Designing a minibinder for a BRCT domain-containing protein

The target was a BRCT domain-containing protein from Synechococcus.

Target sequence: MGKRSAAKLVKALDGSRQQPWHRLLFALGIRNIGPVNAKALAAGFPSAAQLAHAALNDSEALLATFGIGSEIAEALSEWFSNPTNQDLLHDLQDLGFCLEAPAGSEASIATETGDAPLAGKTFVLTGTLPTLKRSEAQERIEAAGGKVSGSVSKKTSYVVAGSDAGSKLAKAEQLGVTVLSEAELLALVSE

Starting binder: GPSRAMVERMGLKLMFMMRLGIIEEGSPFWREAMAHLGNPDLSDEQLRDRMMDVFERAIEEAAQ

In silico complex, binder last:
Amino acid sequence: MGKRSAAKLVKALDGSRQQPWHRLLFALGIRNIGPVNAKALAAGFPSAAQLAHAALNDSEALLATFGIGSEIAEALSEWFSNPTNQDLLHDLQDLGFCLEAPAGSEASIATETGDAPLAGKTFVLTGTLPTLKRSEAQERIEAAGGKVSGSVSKKTSYVVAGSDAGSKLAKAEQLGVTVLSEAELLALVSE
Amino acid sequence: GPSRAMVERMGLKLMFMMRLGIIEEGSPFWREAMAHLGNPDLSDEQLRDRMMDVFERAIEEAAQ
């Protein structure tokens, strides 16, 4: 089985398409678009559809993006105006490429950094966990680079729900926040 | 032979695959793709069908 390293990579990307949107945007080969400004554009315009809309109809939105000047805005307008490139986008979607950032799949982004897999993620713990004390769960989350909060908000990445979970679970469901079991949490923090 | 526009369209897709590392220069998939692009006997539809088959197989292999 010569796919050991590939299996780890596939698991790391489990909640998203084959490649992150900023890599796909870079791969389109748009004039003057390098890795740095592809990341900036992907952050400001999380899908090809949103970027195309701005490039065709709202150049001020493009120019408001940090590091994006008139030369790059013009390159984007030219690229997205070209019917050949529009056909390319449709063909790539037909091949199964997801030309957008996965809105509900933050876990695979966290594994991109080898020493802080949960960096930028905020967790709320609720209920009684089957095997971990609440403090132990918090320590594991923090050791992996995550943060633990006492309250659920729209900015909360995950709610970890044990038995007898209370109003925090209900709040997570109301706000559309992803709910994890202890087993799912342990999968996120393990190698 | 295939039209210049169809060759360009398929060439852009090949370049996309290469920039993502799905198809590497000199690999078997790359050689198949280049052979189709350079085949004067293909119609536009034949070129498209053969190139899309190469891309689908390369994507499937990269996903494993």

Every structure and binding outcome here is an in silico prediction, and none was measured.

1. The binder with proline in place of Arg4 matched the starting design in predicted binding. Neither residue, near the beginning of the binder's first helix, made lasting contact with the target. The starting design remained the incumbent.

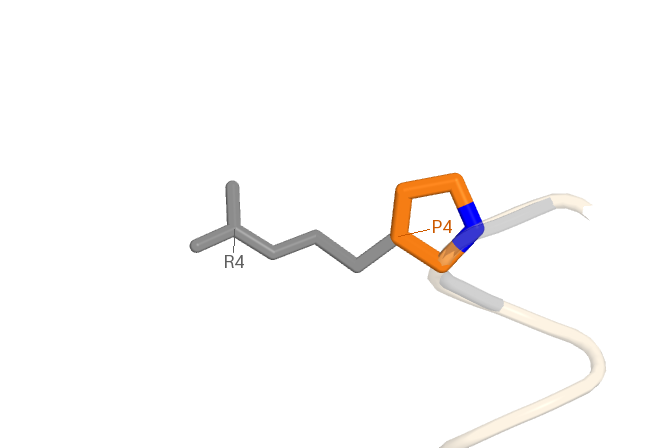
Proline in place of Arg4, with the old binder overlaid on the new pose and no target residue near enough to draw; close-ups show old side chains in gray, new ones in orange and target residues in blue. Here and below, any dashes link polar atoms that lie close in one sampled model; a bond that most other predictions lack is treated as absent in the text.

2. For leucine in place of Met17, the model reported improved binding. Both side chains reached from the first helix to Phe97, in a target loop, so the contacts alone did not explain the gain. Leucine is branched and less flexible, and may have settled against the ring more readily. This design became the incumbent.

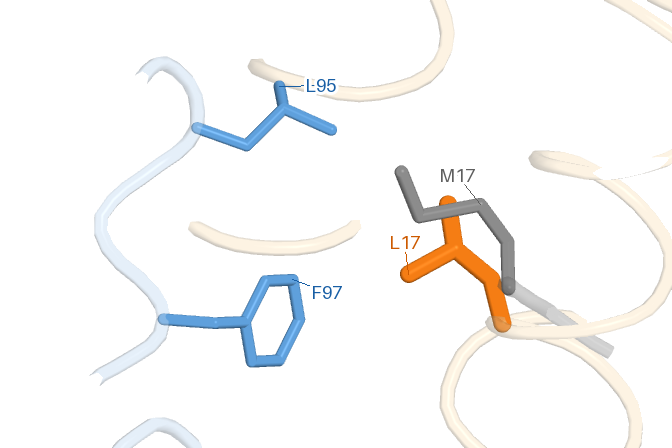
Leucine in place of Met17, with target Leu95 and Phe97.

3. With glutamine in place of Leu12, predicted affinity held. Glutamine kept this first-helix position against target Leu88 and added a hydrogen bond to target Asn85, while the backbone of binder Leu20 gained one to target Arg23. The extra bonds brought no clear benefit, and Leu12 stayed.

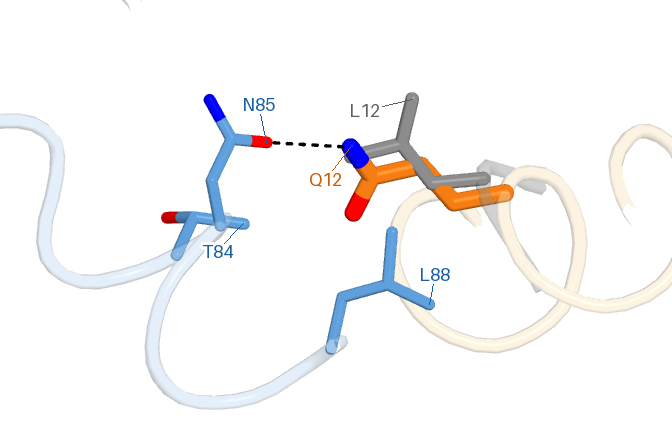
Glutamine in place of Leu12, with target Thr84, Asn85 and Leu88.

4. When serine went in place of Gly1, computed binding stayed put. The binder's first residue had no steady hold on the target in either form. Elsewhere, binder Ile59 lost its contact with target Arg17, at no apparent cost. The change was not kept.

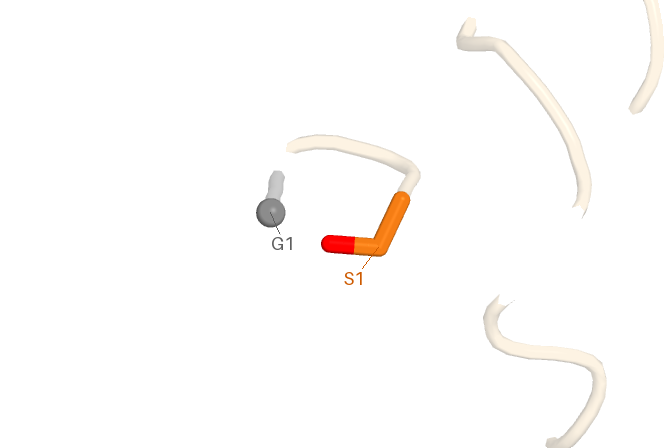
Serine in place of Gly1, with no target residue near enough to draw.

5. The thing to know about tyrosine in place of Phe16 is that it greatly weakened the predicted interaction. From the first helix, phenylalanine had nestled among target Leu24, Ala27, Leu28, Leu92 and Phe97. Tyrosine kept most of those neighbors but met Leu24 through a hydrogen bond to its backbone, and binder Leu12 lost touch with target Leu88. That bond probably could not repay the cost of fitting a polar hydroxyl into so greasy a pocket. Phe16 stayed.

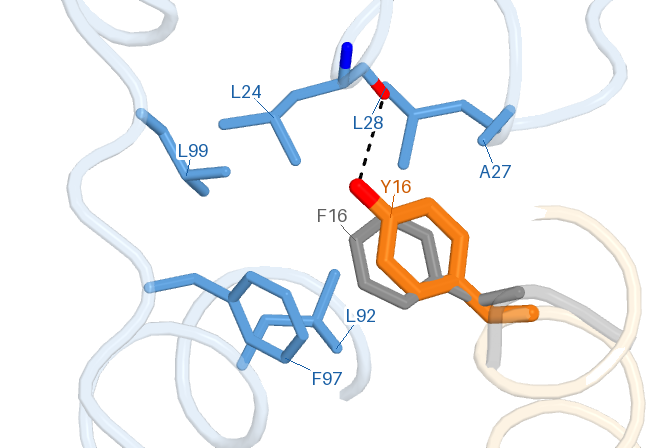
Tyrosine in place of Phe16, with target Leu24, Ala27, Leu28, Leu92, Phe97 and Leu99.

6. The binder with methionine in place of Leu12 was predicted to do about as well as the incumbent. Methionine lay against target Leu88 and also reached Thr84, while binder Ile59 again let go of target Arg17. Position 12 seemed to accept polar and nonpolar side chains of moderate size, and leucine was retained.

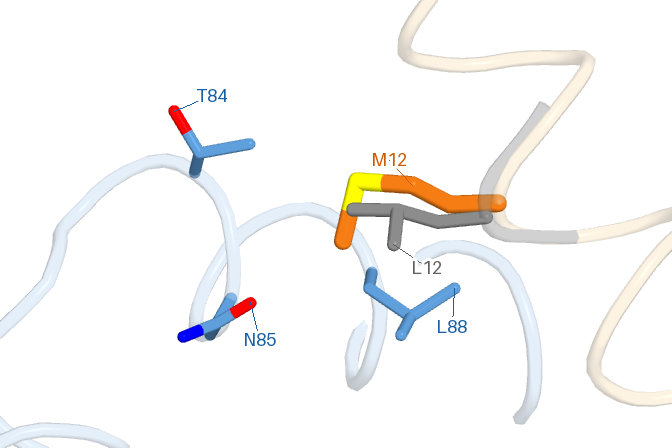
Methionine in place of Leu12, with target Thr84, Asn85 and Leu88.

7. For aspartate in place of Leu20, the model reported severely impaired binding. Leucine, on the first helix, had covered target Leu24, Ala27 and Phe97. The variant could not be placed reliably on the target, so its contacts were unknown. A short, charged side chain would likely cover that nonpolar patch poorly and resist giving up its water. Leu20 stayed.

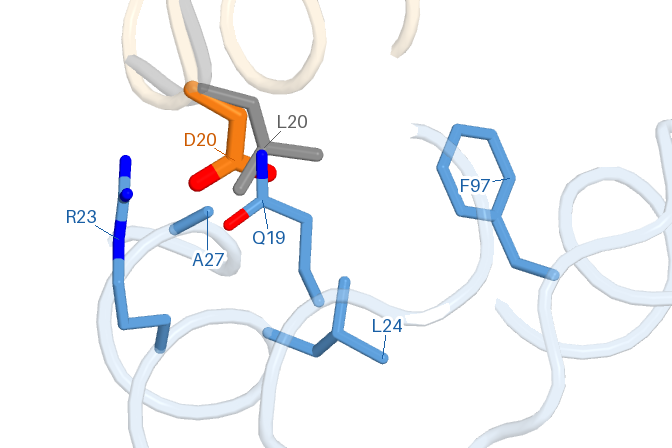
Aspartate in place of Leu20, overlaid on the earlier design's pose, with target Gln19, Arg23, Leu24, Ala27 and Phe97.

8. With lysine in place of Ile59, predicted affinity fell. Isoleucine, on the binder's third helix, had rested against target Arg17, Leu95 and Phe97, whereas lysine kept only Phe97. Earlier designs had shed the Arg17 contact harmlessly, so losing Leu95 and bringing a charge to a hydrophobic surface were the likelier causes. The change was dropped.

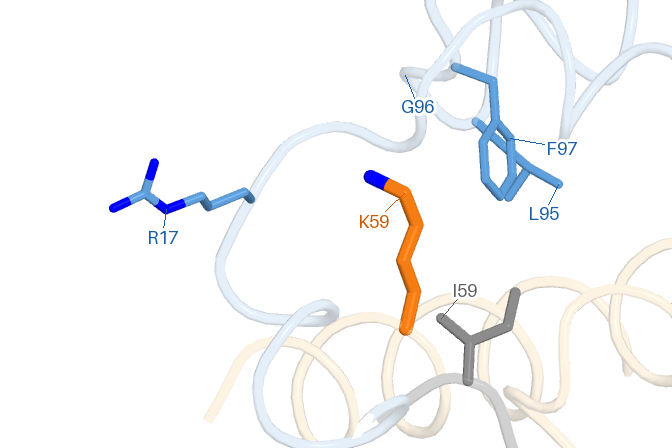
Lysine in place of Ile59, with target Arg17, Leu95, Gly96 and Phe97.

9. When glutamine went in place of Glu8, computed binding stayed level. Glutamate had only grazed target Thr84 from the first helix, and glutamine found no regular partner. Binder Ile59 also slipped off target Arg17. The charge at position 8 appeared to matter little, and the incumbent stood.

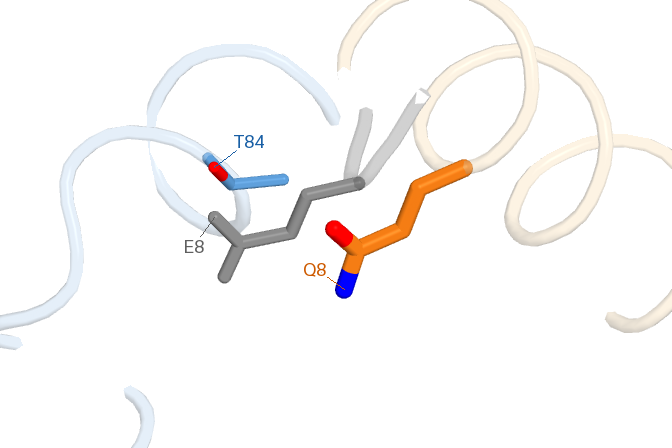
Glutamine in place of Glu8, with target Thr84.

10. Phenylalanine in place of Ile22 weakened the predicted interaction. Both residues touched target Phe97 from the loop after the first helix, and binder Leu20 even gained a contact with target Arg23. The contacts did not account for the decline, though a large, flat ring may have fitted less comfortably than isoleucine. Ile22 stayed.

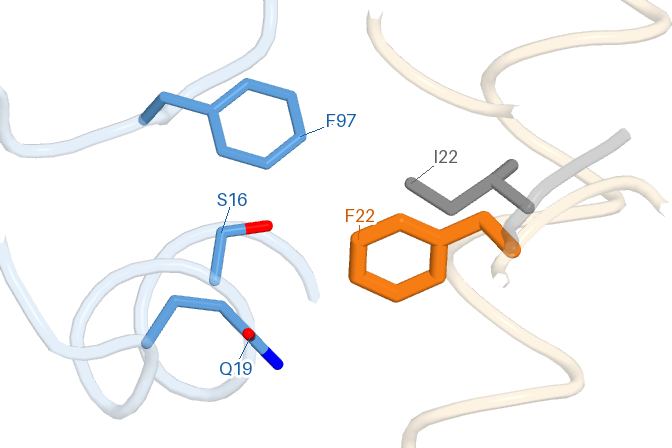
Phenylalanine in place of Ile22, with target Ser16, Gln19 and Phe97.

11. The binder with histidine in place of Phe16 and arginine in place of Ala63 fell far short of the incumbent in predicted binding. No dependable pose emerged. Phe16 had filled the hydrophobic pocket, while Ala63, at the end of the third helix, had merely brushed target Ser16. A polar ring in the pocket was the natural suspect, as with tyrosine, but the changes were not tested separately. Neither was kept.

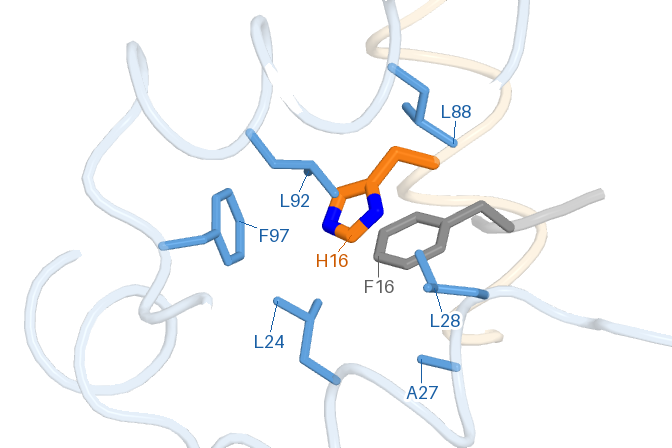
Histidine in place of Phe16, with target Leu24, Ala27, Leu28, Leu88, Leu92 and Phe97.

12. For valine in place of Arg9, the model reported poorer binding. Arginine had stretched from the first helix along target Asp87 and formed a salt bridge with Asp91. Valine, short and uncharged, touched only target Thr84. This acidic stretch probably favored a long, positive partner, and Arg9 stayed.

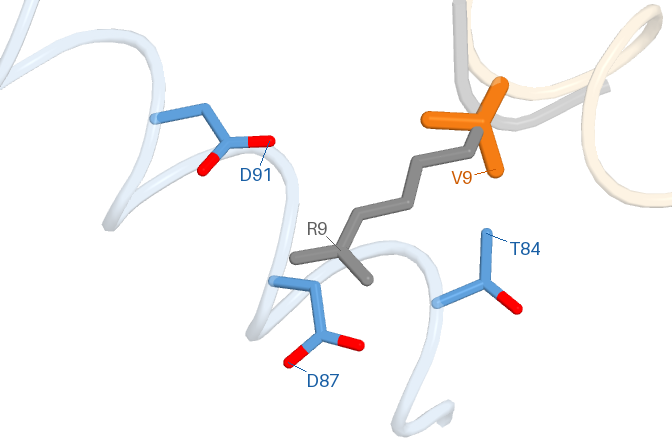
Valine in place of Arg9, with target Thr84, Asp87 and Asp91.

13. With glutamate in place of Arg19 and isoleucine in place of Ala63, predicted affinity fell steeply. Arg19, on the first helix, had hydrogen-bonded to the backbone of target Ala27 and leaned on Ala27 and Gly29. The variant yielded no trustworthy pose. Glutamate cannot donate such a bond, which could explain the loss, but a bulkier residue at position 63, beside target Ser16, could also have contributed. Both changes were discarded.

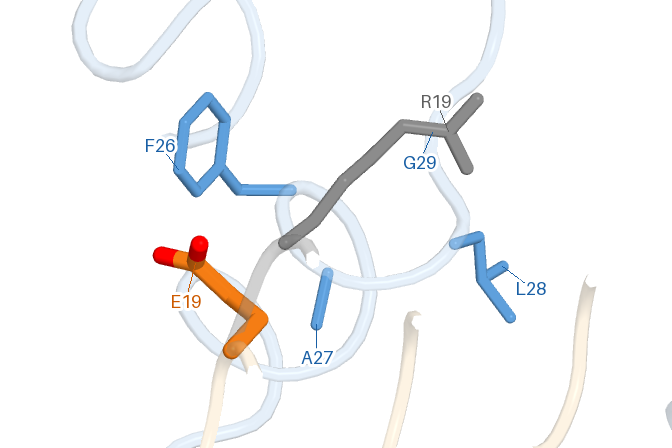
Glutamate in place of Arg19, with target Phe26, Ala27, Leu28 and Gly29.

14. When glutamine went in place of Lys13, computed binding was about the same. Lysine, on the first helix, had formed a salt bridge with target Asp91. Glutamine instead lay among target Leu88, Leu92 and Leu95, and Arg48 on the binder's third helix picked up a salt bridge with target Asp94. The lysine's bridge seemed dispensable, or was offset by the new contacts. The incumbent stood.

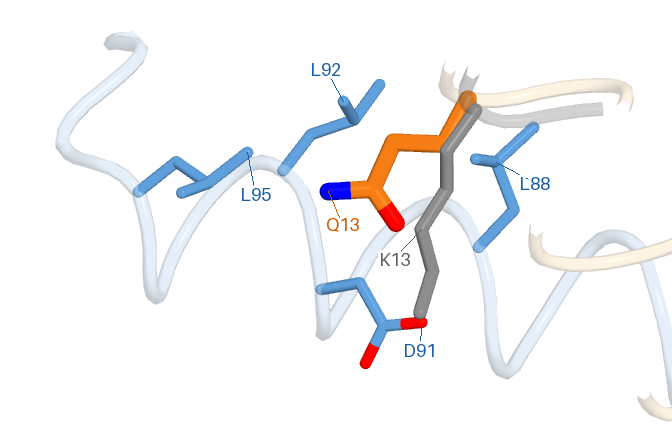
Glutamine in place of Lys13, with target Leu88, Asp91, Leu92 and Leu95.

15. Alanine in place of Lys13, together with arginine in place of Glu61, greatly strengthened the predicted interaction. Alanine gave up the bridge to target Asp91 and only skimmed Leu88. Position 61, on the third helix, had no stable target contact before or after. Elsewhere, binder Arg48 formed salt bridges with target Asp91 and Asp94, and binder Glu8 settled against target Thr84. Removing lysine may have opened Asp91 to Arg48, and the charge reversal at 61 may have helped from a distance, but neither change could be credited alone. Both were carried into the new incumbent.

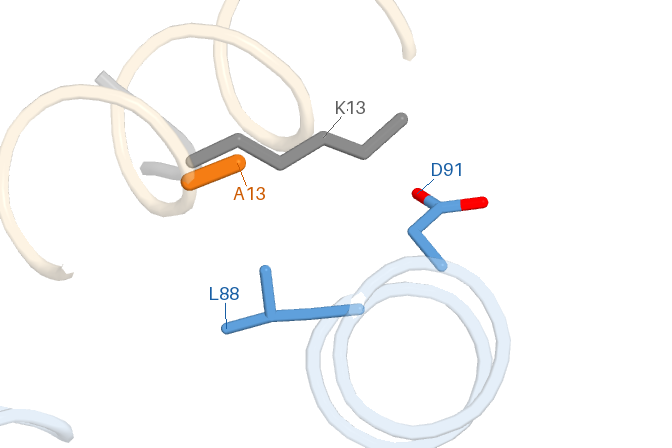
Alanine in place of Lys13, with target Leu88 and Asp91.

16. The binder with aspartate in place of Glu8 equaled the new incumbent in predicted binding. The shorter side chain reduced the contact with target Thr84 to a light touch, again suggesting that little depended on this position. Glu8 stayed.

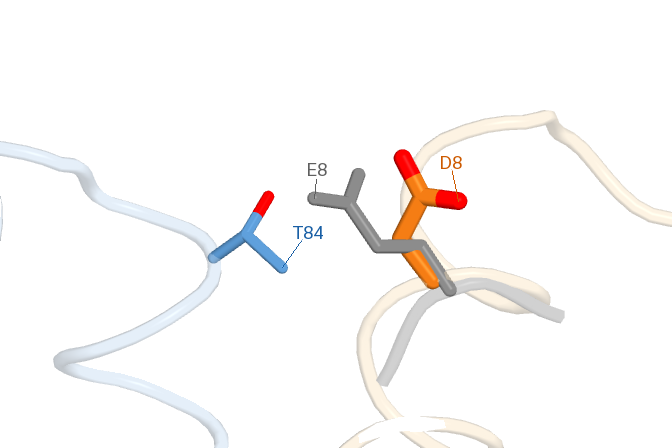
Aspartate in place of Glu8, with target Thr84.

17. For glutamine in place of Glu8 and histidine in place of Arg48, the model reported essentially unaltered binding. Glutamine just reached target Thr84. Histidine traded the salt bridges with target Asp91 and Asp94 for a hydrogen bond to Asp91, while binder Leu20 gained a contact with target Gln19. This cast doubt on the Arg48 bridges as the whole explanation for design 15. Neither change was kept.

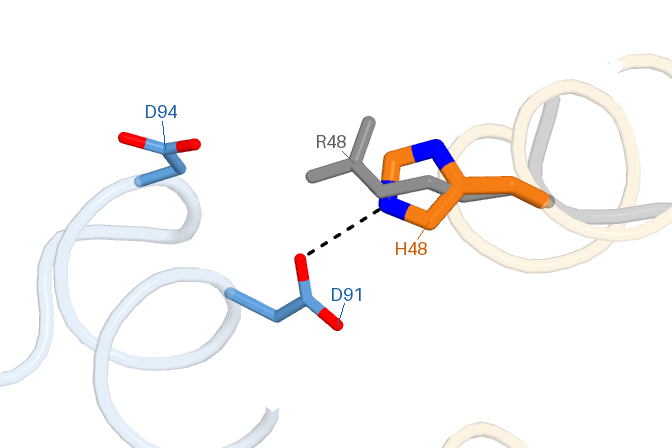
Histidine in place of Arg48, with target Asp91 and Asp94.

The best design overall was design 15, carrying Ala13, Leu17 and Arg61. It had a confidently modelled interface and was predicted to bind far better than the starting binder.

Final binder: GPSRAMVERMGLALMFLMRLGIIEEGSPFWREAMAHLGNPDLSDEQLRDRMMDVFERAIERAAQ

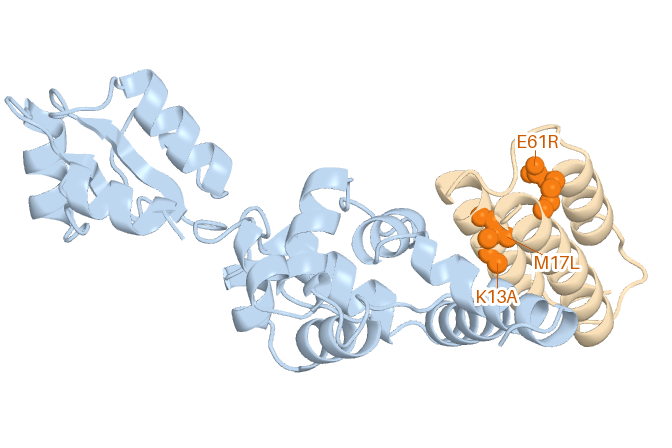
The final complex, with the target in pale blue, the binder in pale orange and the side chains that differ from the start as orange spheres.

For this target, the predictions favored a hydrophobic center: binder Phe16 in the pocket of target Leu24, Ala27, Leu28, Leu92 and Phe97, with binder Leu20 beside it. Binder Leu17, Ile22 and Ile59 surrounded target Phe97, and aliphatic side chains did best at each. Binder Met52 and Phe55 helped cover target Leu95 but were never varied.

Around that center, the predictions favored arginine at binder position 9, facing target Asp87 and Asp91, and the pairing of Ala13 with Arg61. Binder Arg19, bonded to the backbone of target Ala27, looked worth keeping, though it was never changed alone. Binder positions 1, 4, 8 and 12 tolerated the replacements tried, as did 48 alongside a change at 8. The changes to avoid, by these predictions, were a polar ring at 16, an acid at 20, lysine at 59, an aromatic ring at 22 and a short, uncharged side chain at 9.